Mutational analysis of a minibinder against a bacterial DUF4833 domain-containing protein

A phenylalanine on a loop, with two arginines before it and an isoleucine after it, was the most distinctive residue of the site modelled on this bacterial DUF4833 domain-containing protein. The binder was a helical miniprotein of 76 residues. Nothing was measured in a laboratory: the structures were computed, and each effect was judged from the predicted interface.

Target sequence: MTISRRGLIAATGLLVPASPSIAQDRLPPVSIRRSELTVSRSLAVARPDLPVPSDRGMLFYVQHAINKNVLVYAARQRPDGGLDPQAPVEVFWRRYDDDNGRRRELSFFERVFAFGVSARSIAPSRYSARIAGYRERDAVIEVGSDGKPRALMTSGQRTFRVVYAYAQAEDRRFIPKIHYIDIHGIDVASGEAVRERVRLDM

Starting binder sequence: MREEIERVLARAREVLERYNRQRRGRGDNEAYNFIKKFYRELADGADDDDVDDEELRDAVRFMRRIIRYMEREMER

Modelled complex:
């Protein structure tokens, strides 16, 4: 039952629980997030040495600088192709670094504080997904006309289909440090590649 | 920093003890086991000369988040 936490508590430097009801002077200030959007003709591949998963229903994956393990966010589809309303999105590891790429479930704390995902219906066949460690930004989950699921995010005036993210992180004695997260996608209106760099309080 | 670390460790111990009492006979709990392990790691490593103050502050902040989570769970 208990899953060991060996250097994989990602995003912990800025992981603050949802709006704590505690007195303000008992928590440090919430870090201010800044982001920059870059547009290009093709999707950037900053780390071609890192594995890319091929799971069925994959919405996007998350790579990071610490090791080769990759998070997969995938749609759960019913036989008719629609999203499972009880759990339209799931998340799991592909452990390329230490388990030959096998699927591993998240630990309790990874699920609650970092990578876990919840979803709520916002329209027929559309869901808003929230990642536990990145609560400032929801993604819209839907199935496209081609029958393929996709995750959409909006930055400024642009809506893009998320393809993957890269976390520039470093391992430390107690908790990893995350310097920034690059979110890579395709602008749904223009077809251009976008990269949004989210800098945590640095 | 030393006083803040000592305060958060004392708080974590109180929460662990209270949680353990409330849970008598239930066996393993992932949250309890994680907090107990993280408490020990921070207590053992807080005096390490190789750990800078930024990492210690981040660890204290994280411990506070865990403590708050556990307190909310115990009040349900």
């Amino acid at each position: 039952m208990t899953i060991s936490r060996r250097g994989l508590i990602a995003a912990t430097g800025l992981l603050v629980p949802a709006s704590p009801s505690i007195a303000q002077d008992r928590l440090p200030p919430v870090s201010i997030r800044r982001s920059e959007l870059t547009v290009s003709r093709s999707l950037a591949v900053a780390r071609p040495d890192l594995p890319v998963p091929s799971d069925r229903g994959m919405l996007f994956y998350v790579q990071h600088a610490i090791n080769k393990n990759v998070l997969v966010y995938a749609a759960r589809q019913r036989p008719d192709g629609g999203l499972d309303p009880q759990a339209p999105v799931e998340v799991f590891w592909r452990r390329y670094d230490d388990d030959n790429g096998r699927r591993r479930e998240l630990s309790f704390f990874e699920r609650v504080f970092a990578f876990g995902v919840s979803a709520r219906s916002i329209a027929p066949s559309r869901y808003s997904a929230r990642i536990a460690g990145y609560r400032e930004r929801d993604a819209v989950i839907e199935v496209g006309s081609d029958g393929k699921p996709r995750a959409l995010m909006t930055s400024g005036q642009r809506t893009f289909r998320v393809v993957y993210a890269y976390a520039q992180a470093e391992d430390r004695r107690f908790i990893p440090k995350i310097h920034y997260i690059d979110i890579h996608g395709i602008d749904v209106a223009s077809g251009e590649a976008v990269r949004e760099r989210v800098r945590l309080d640095m | 920093m030393r006083e803040e670390i000592e305060r958060v460790l004392a708080r974590a111990r109180e929460v662990l003890e209270r949680y353990n009492r409330q849970r008598r006979g239930r066996g393993d709990n992932e949250a309890y086991n994680f907090i107990k392990k993280f408490y020990r790691e921070l207590a053992d490593g807080a005096d390490d000369d190789d750990v800078d103050d930024e990492e210690l502050r981040d660890a204290v902040r994280f411990m506070r988040r865990i403590i708050r989570y556990m307190e909310r769970e115990m009040e349900r």

In the starting model that phenylalanine, target Phe174, lay among binder Phe38 and Leu42 of helix 2, Val51 of the following loop, and Glu55 and Ala59 of helix 3. Nearby, binder Asp48, Glu54 and Asp58 formed salt bridges with target Arg173, Lys177 and Arg172, respectively. A helical patch of the target, comprising Phe108, Phe109, Val112 and Phe113, met binder Glu30, Ala31, Phe34, Arg65 and Tyr69. Each variant was made from, and compared with, the best design so far.

Introduced into the starting design, Phe62Tyr in helix 3 did not appreciably alter predicted binding. The phenylalanine had rested on target Ile175, and the tyrosine reached Phe109 as well. As the binder shifted, its Ile66 met target Phe113 while its Phe38 left Ile175, so gains and losses may have cancelled. The mutation was not kept.

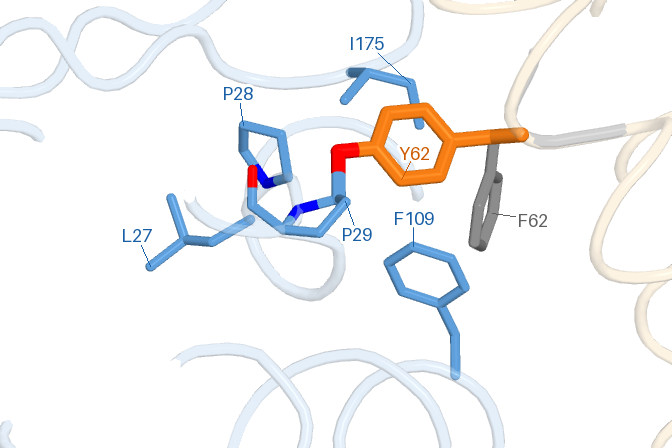
Phe62Tyr near target Phe109 and Ile175, with the old side chain in gray, the new one in orange and target residues in blue. These views use one predicted model apiece and draw its polar contacts as dashes; the text goes by what most predictions agree on, which may be fewer bonds.

The Glu30Lys substitution in helix 2 was neutral with respect to predicted affinity. The glutamate had lain against target Phe108 and paired with Arg111, whereas the lysine found no lasting partner. That salt bridge therefore seemed to contribute little, as is common for ion pairs exposed to water. Glu30 stayed.

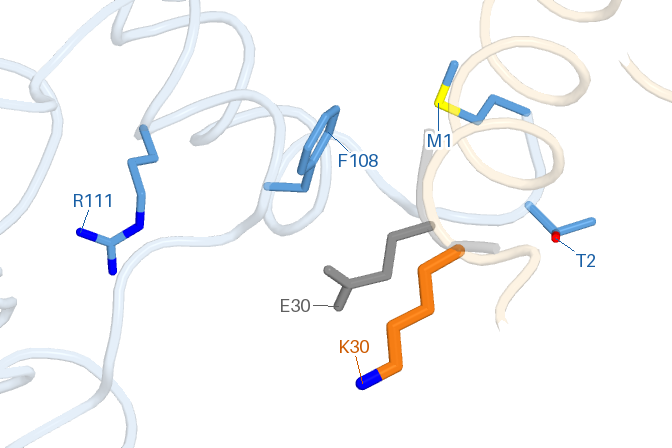
Glu30Lys, shown with target Phe108 and Arg111.

With Phe34Gly in helix 2, predicted binding improved. The ring had pressed against target Phe109, which the glycine only grazed, but the binder resettled so that its Ile35 met target Phe108 and Phe109 and its Phe38 also reached Phe109. The bulky ring may have been holding its neighbours away from the patch. Although glycine usually costs a helix some stability, this variant became the best design so far.

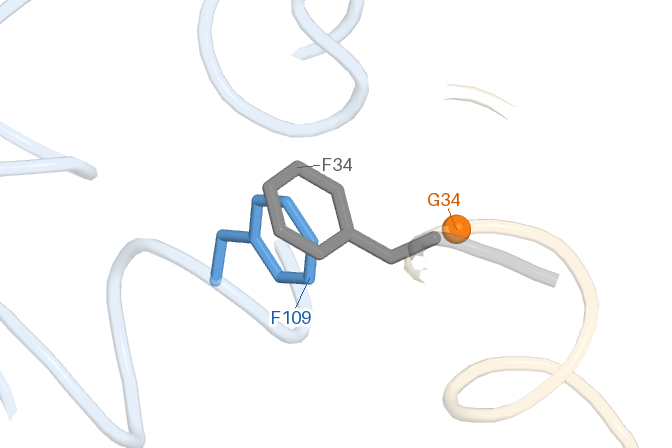
Phe34Gly beside target Phe109.

Swapped into the best design so far, Tyr69Arg in helix 3 impaired modelled binding. The tyrosine had spanned target Phe108, Val112 and Phe113, and the arginine lost Phe108. A flexible, charged side chain probably covered this hydrophobic surface less well than a broad ring did. Tyr69 was retained.

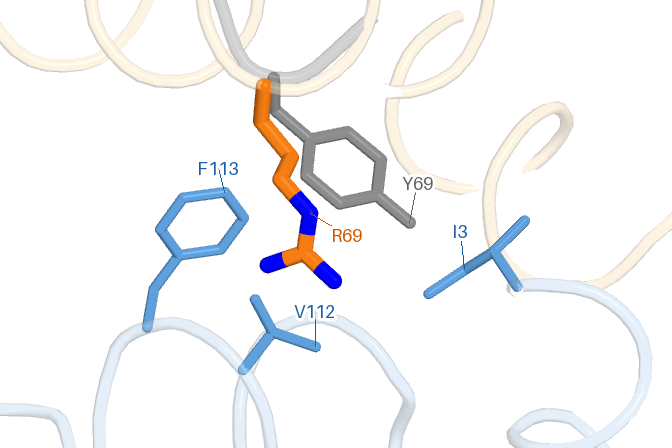
Tyr69Arg, shown with target Val112 and Phe113.

The combined substitutions Gly34Ala in helix 2 and Ala59Leu and Arg65Pro in helix 3 greatly reduced predicted affinity and were discarded. Ala34 sat more closely against target Phe109, while Leu59 and Pro65 kept their predecessors' contacts with Phe174 and Phe113. Binder Glu41 and Arg61 gained contacts, but Ile35 left target Phe108 and Phe109, and Leu42 left Phe174. Proline lacks the amide hydrogen a helix needs and was a plausible cause, though crowding at positions 34 or 59 could not be excluded.

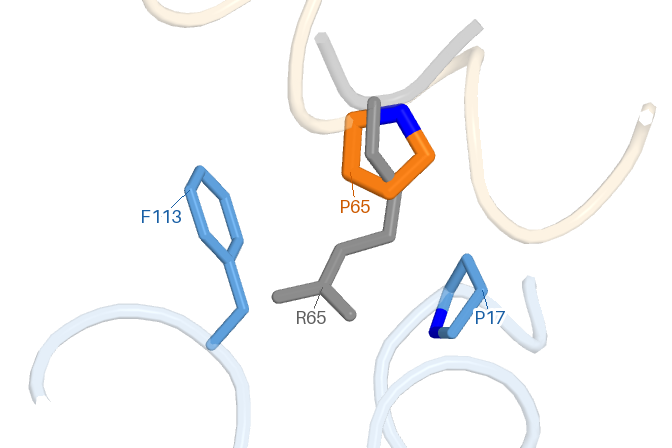
Arg65Pro, shown with target Pro17 and Phe113.

In the case of Lys37Asp in helix 2, computed binding was essentially unaffected. Neither side chain engaged the target steadily, which probably explained why reversing the charge mattered so little. A new contact between binder Leu56 and target Phe174 brought no evident benefit, and Lys37 remained.

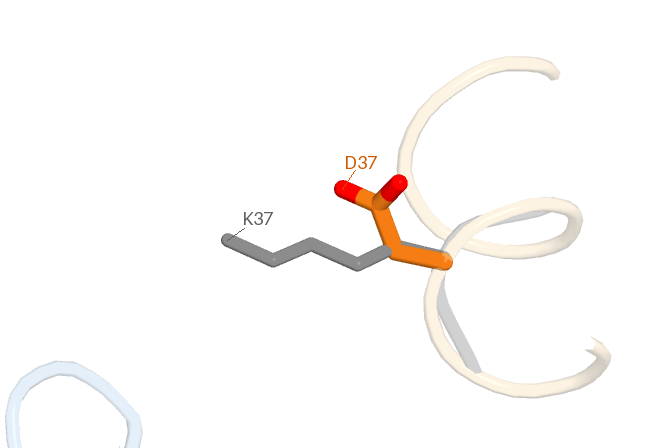
Lys37Asp, with no target residue near enough to be drawn.

Placed in the best design so far, Arg61Ala in helix 3 left predicted binding about the same. Neither the arginine nor the alanine had a stable partner on the target, so the long basic side chain appeared dispensable to the interface. The mutation was not adopted.

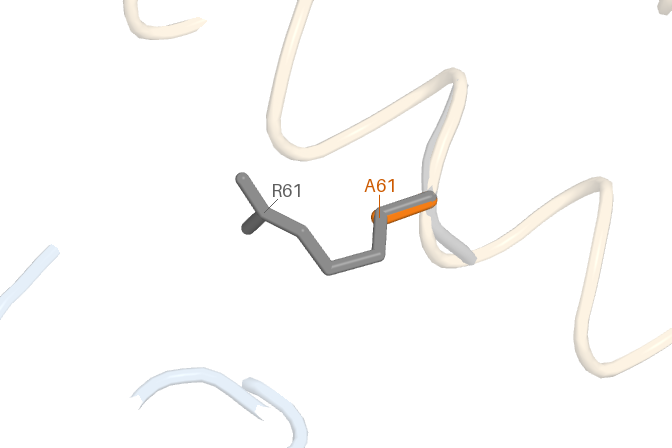
Arg61Ala, with no target residue within drawing distance.

The Arg65Val substitution in helix 3 was neutral for modelled affinity and was set aside. Valine touched target Phe113 as arginine had, suggesting that this contact relied on the hydrocarbon part of the side chain and had little need of its charge.

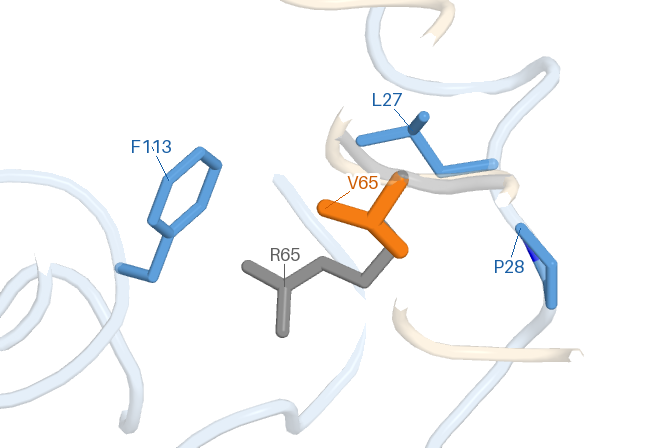
Arg65Val, shown with target Leu27, Pro28 and Phe113.

With Lys37Met, predicted binding was largely unchanged. Unlike the lysine, the methionine reached Ile3 near the start of the target chain, and binder Phe62 picked up target Thr12. These additions lay outside both main patches and apparently counted for little, so the variant was not kept.

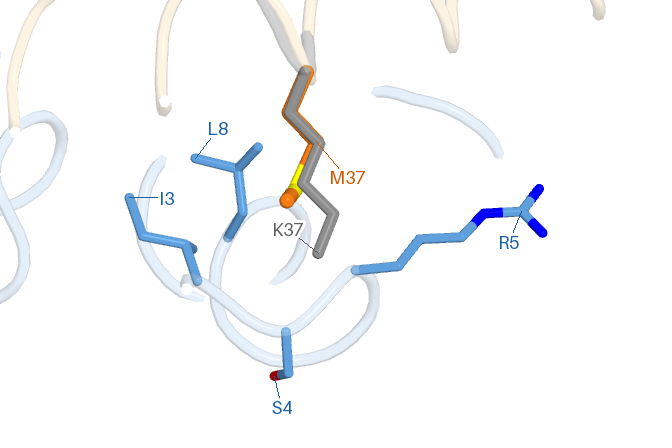
Lys37Met near target Ile3, Ser4, Arg5 and Leu8.

Introduced at the same position, Lys37Leu made no clear difference to computed binding. Leucine also lay against target Ile3, again suggesting that a hydrophobic contact at this peripheral spot offered no advantage over an unengaged lysine. The best design so far stood.

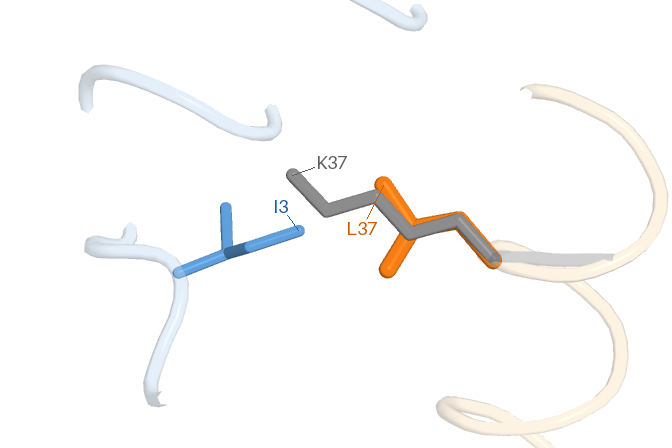
Lys37Leu beside target Ile3.

The Tyr69Met substitution reduced predicted affinity and was rejected. Methionine held target Phe108 and Phe113 but lost Val112. Although binder Leu56 gained target Phe174, the hold on the helical patch loosened: binder Glu30 lost a hydrogen bond to the Phe108 backbone, Ile35 left Phe108, and Ile66 left Phe113. Hydrophobicity alone thus seemed insufficient at position 69.

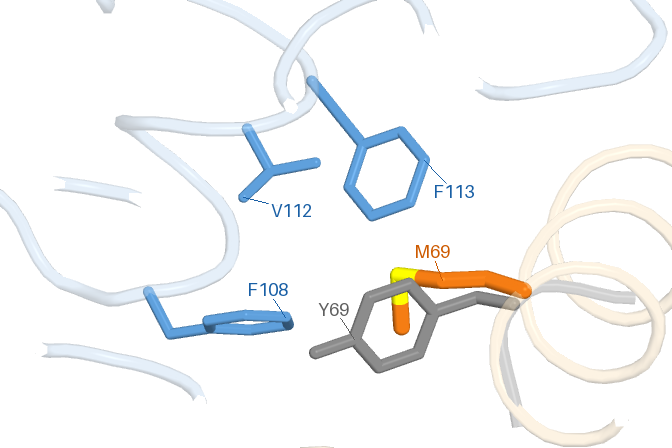
Tyr69Met, shown with target Phe108, Val112 and Phe113.

As for Tyr69Trp, modelled binding was about the same. Tryptophan covered target Phe108, Val112 and Phe113 as tyrosine had, though binder Val51 slipped off Phe174. Taken with the arginine and methionine results, this suggested that the position needed an aromatic ring broad enough to span the patch. The larger ring offered nothing further, and Tyr69 stayed.

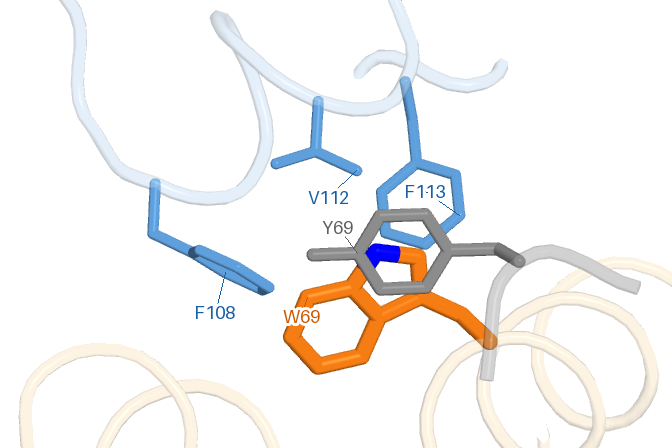
Tyr69Trp, shown with target Phe108, Val112 and Phe113.

Swapped in together, Lys37Asp and Leu42Tyr in helix 2 and Arg65Met in helix 3 severely impaired predicted binding. The binder docked differently. Position 42 moved from target Phe174 to Phe108 and Phe109, where it packed and made backbone hydrogen bonds, and position 65 moved from Phe113 to Pro20, while Asp37 remained unengaged. Lys37Asp alone had been neutral, which pointed toward the other mutations or the combination. Tyrosine may have fitted poorly beside Phe174, but its effect was not isolated. None was carried forward.

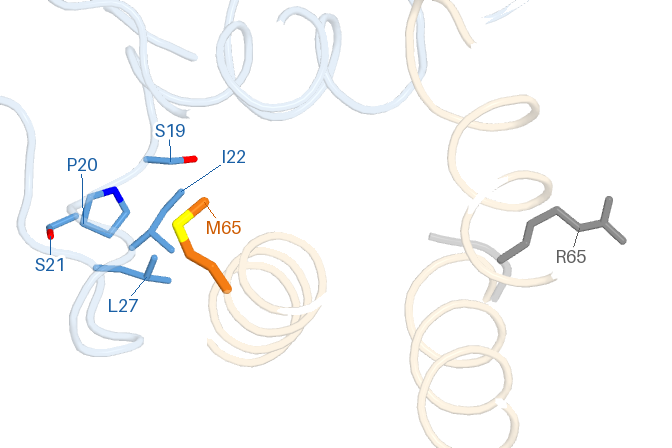
Arg65Met near target Ser19, Pro20, Ser21, Ile22 and Leu27.

The Glu55Asp substitution in helix 3 enhanced predicted affinity. Glutamate had lain along target Arg172, Arg173 and Phe174 and hydrogen bonded to the backbone of Arg173 and Phe174. Aspartate preserved these interactions and added a salt bridge with Arg172 and a hydrogen bond to the Ile175 backbone, while binder Glu54 also paired with Arg172. Shorter by one methylene, it probably set the same charge more snugly against the loop's amide groups. This variant became the best design so far.

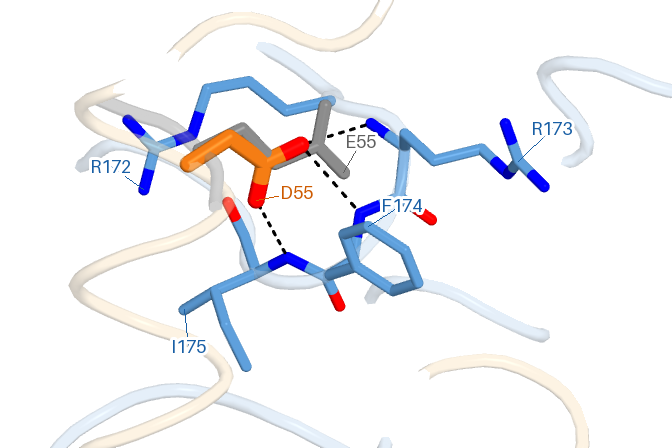
Glu55Asp, shown with target Arg172, Arg173, Phe174 and Ile175.

When Lys37Asp was made on this new background, predicted binding was again unaffected. As before, neither lysine nor aspartate kept in contact with the target, and the mutation was not retained.

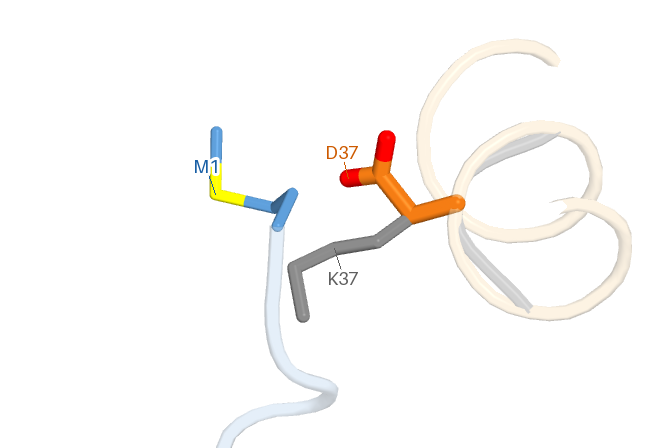
Lys37Asp, shown with target Met1.

Added jointly to the best design so far, Ile35Ala and Glu41Asp in helix 2 and Phe62Tyr in helix 3 boosted modelled binding. Ala35 gave up the isoleucine's contact with target Phe108 and only brushed Phe109. Where Glu41 had scarcely reached target Arg173 and Phe174, Asp41 formed salt bridges with Arg26 and Arg173 and rested on Phe174. Tyr62 kept the contacts that phenylalanine made in this background, with target Arg26, Phe113 and Ile175, and added a hydrogen bond to the Asp25 backbone.

Elsewhere, binder Phe38 moved from target Phe109 to Ile175, Leu56 met Phe174, Tyr69 reached Phe109, and Glu30 lost its hydrogen bond to the Phe108 backbone. The new polar interactions plausibly explained the gain, but no single mutation could be credited, and Phe62Tyr alone had been neutral in the starting design. All three were carried forward.

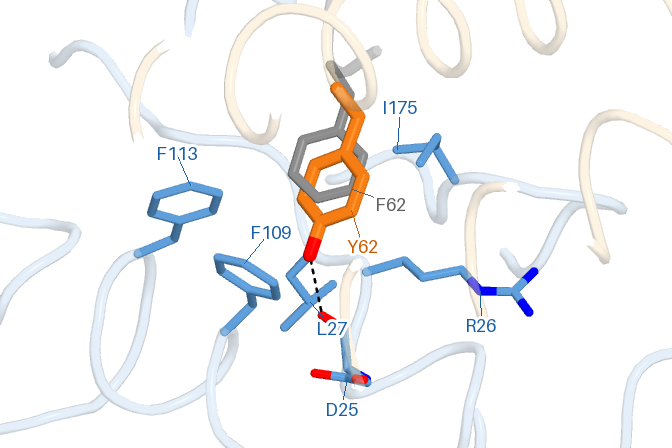
Phe62Tyr, shown with target Asp25, Arg26, Phe113 and Ile175.

The combined substitutions Val51Tyr in the binder loop and Asp58Ile and Arg65Leu in helix 3 sharply reduced predicted affinity. Tyr51 lost the valine's hold on target Arg173 and Phe174. Ile58 forfeited the salt bridge with Arg172 and only skimmed Ile175 and Met202, while Leu65 kept Phe113 and exchanged Pro29 for Leu27. Binder Asp52 now paired with target Arg172, but Glu54 lost its salt bridge there, and Asp41 and Asp55 lost their polar links to Arg173. Erosion of the network around the target loop was the likeliest explanation, although the mutations were not separated. The variant was discarded.

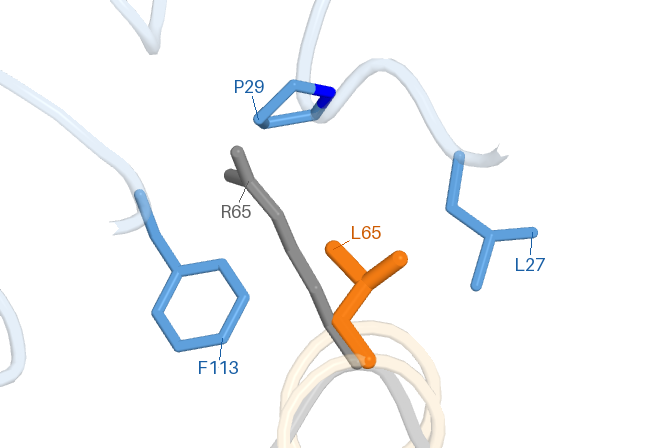
Arg65Leu, shown with target Leu27, Pro29 and Phe113.

The best design overall carried Phe34Gly, Ile35Ala, Glu41Asp, Glu55Asp and Phe62Tyr. It was predicted to bind far better than the starting design, and its interface was modelled with confidence.

Final binder sequence: MREEIERVLARAREVLERYNRQRRGRGDNEAYNGAKKFYRDLADGADDDDVDDEDLRDAVRYMRRIIRYMEREMER

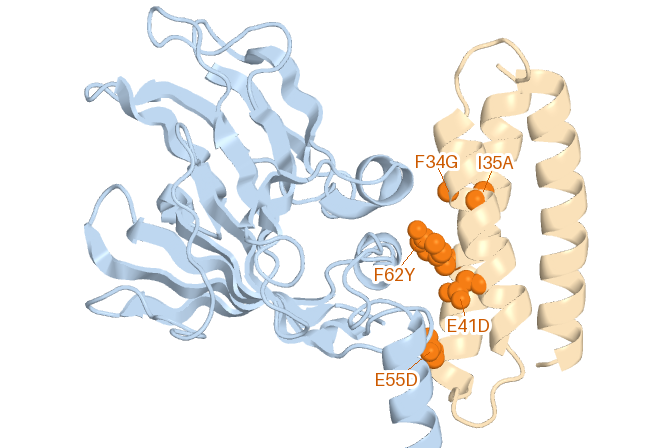
The final complex, with the target in pale blue, the binder in pale orange and the side chains that differ from the start as orange spheres.

Overall, the predictions favored a binder that enclosed target Phe174 and Ile175 with hydrophobic side chains and met the surrounding basic residues with acids. Binder Phe38, Leu42, Val51, Leu56, Ala59 and Tyr62 supplied the packing, while Asp41, Asp48, Glu54, Asp55 and Asp58 between them engaged target Arg26, Arg172, Arg173 and Lys177. The clearest preference here was for aspartate over glutamate at position 55, where it bonded to the loop backbone. Ala35, Asp41 and Tyr62 were supported only as a group. At the target's helical patch, the predictions favored tyrosine or tryptophan at binder position 69 and glycine over phenylalanine at position 34.

They disfavored arginine or methionine at position 69. The largest predicted losses came from combinations, which counselled caution about proline within helix 3, tyrosine at positions 42 or 51, and removal of the acid at position 58, without establishing any one as the cause. The single mutations at positions 30, 37 and 61, and valine at 65, made little difference, so a contact gained or lost at the margin was by itself a poor guide to predicted binding.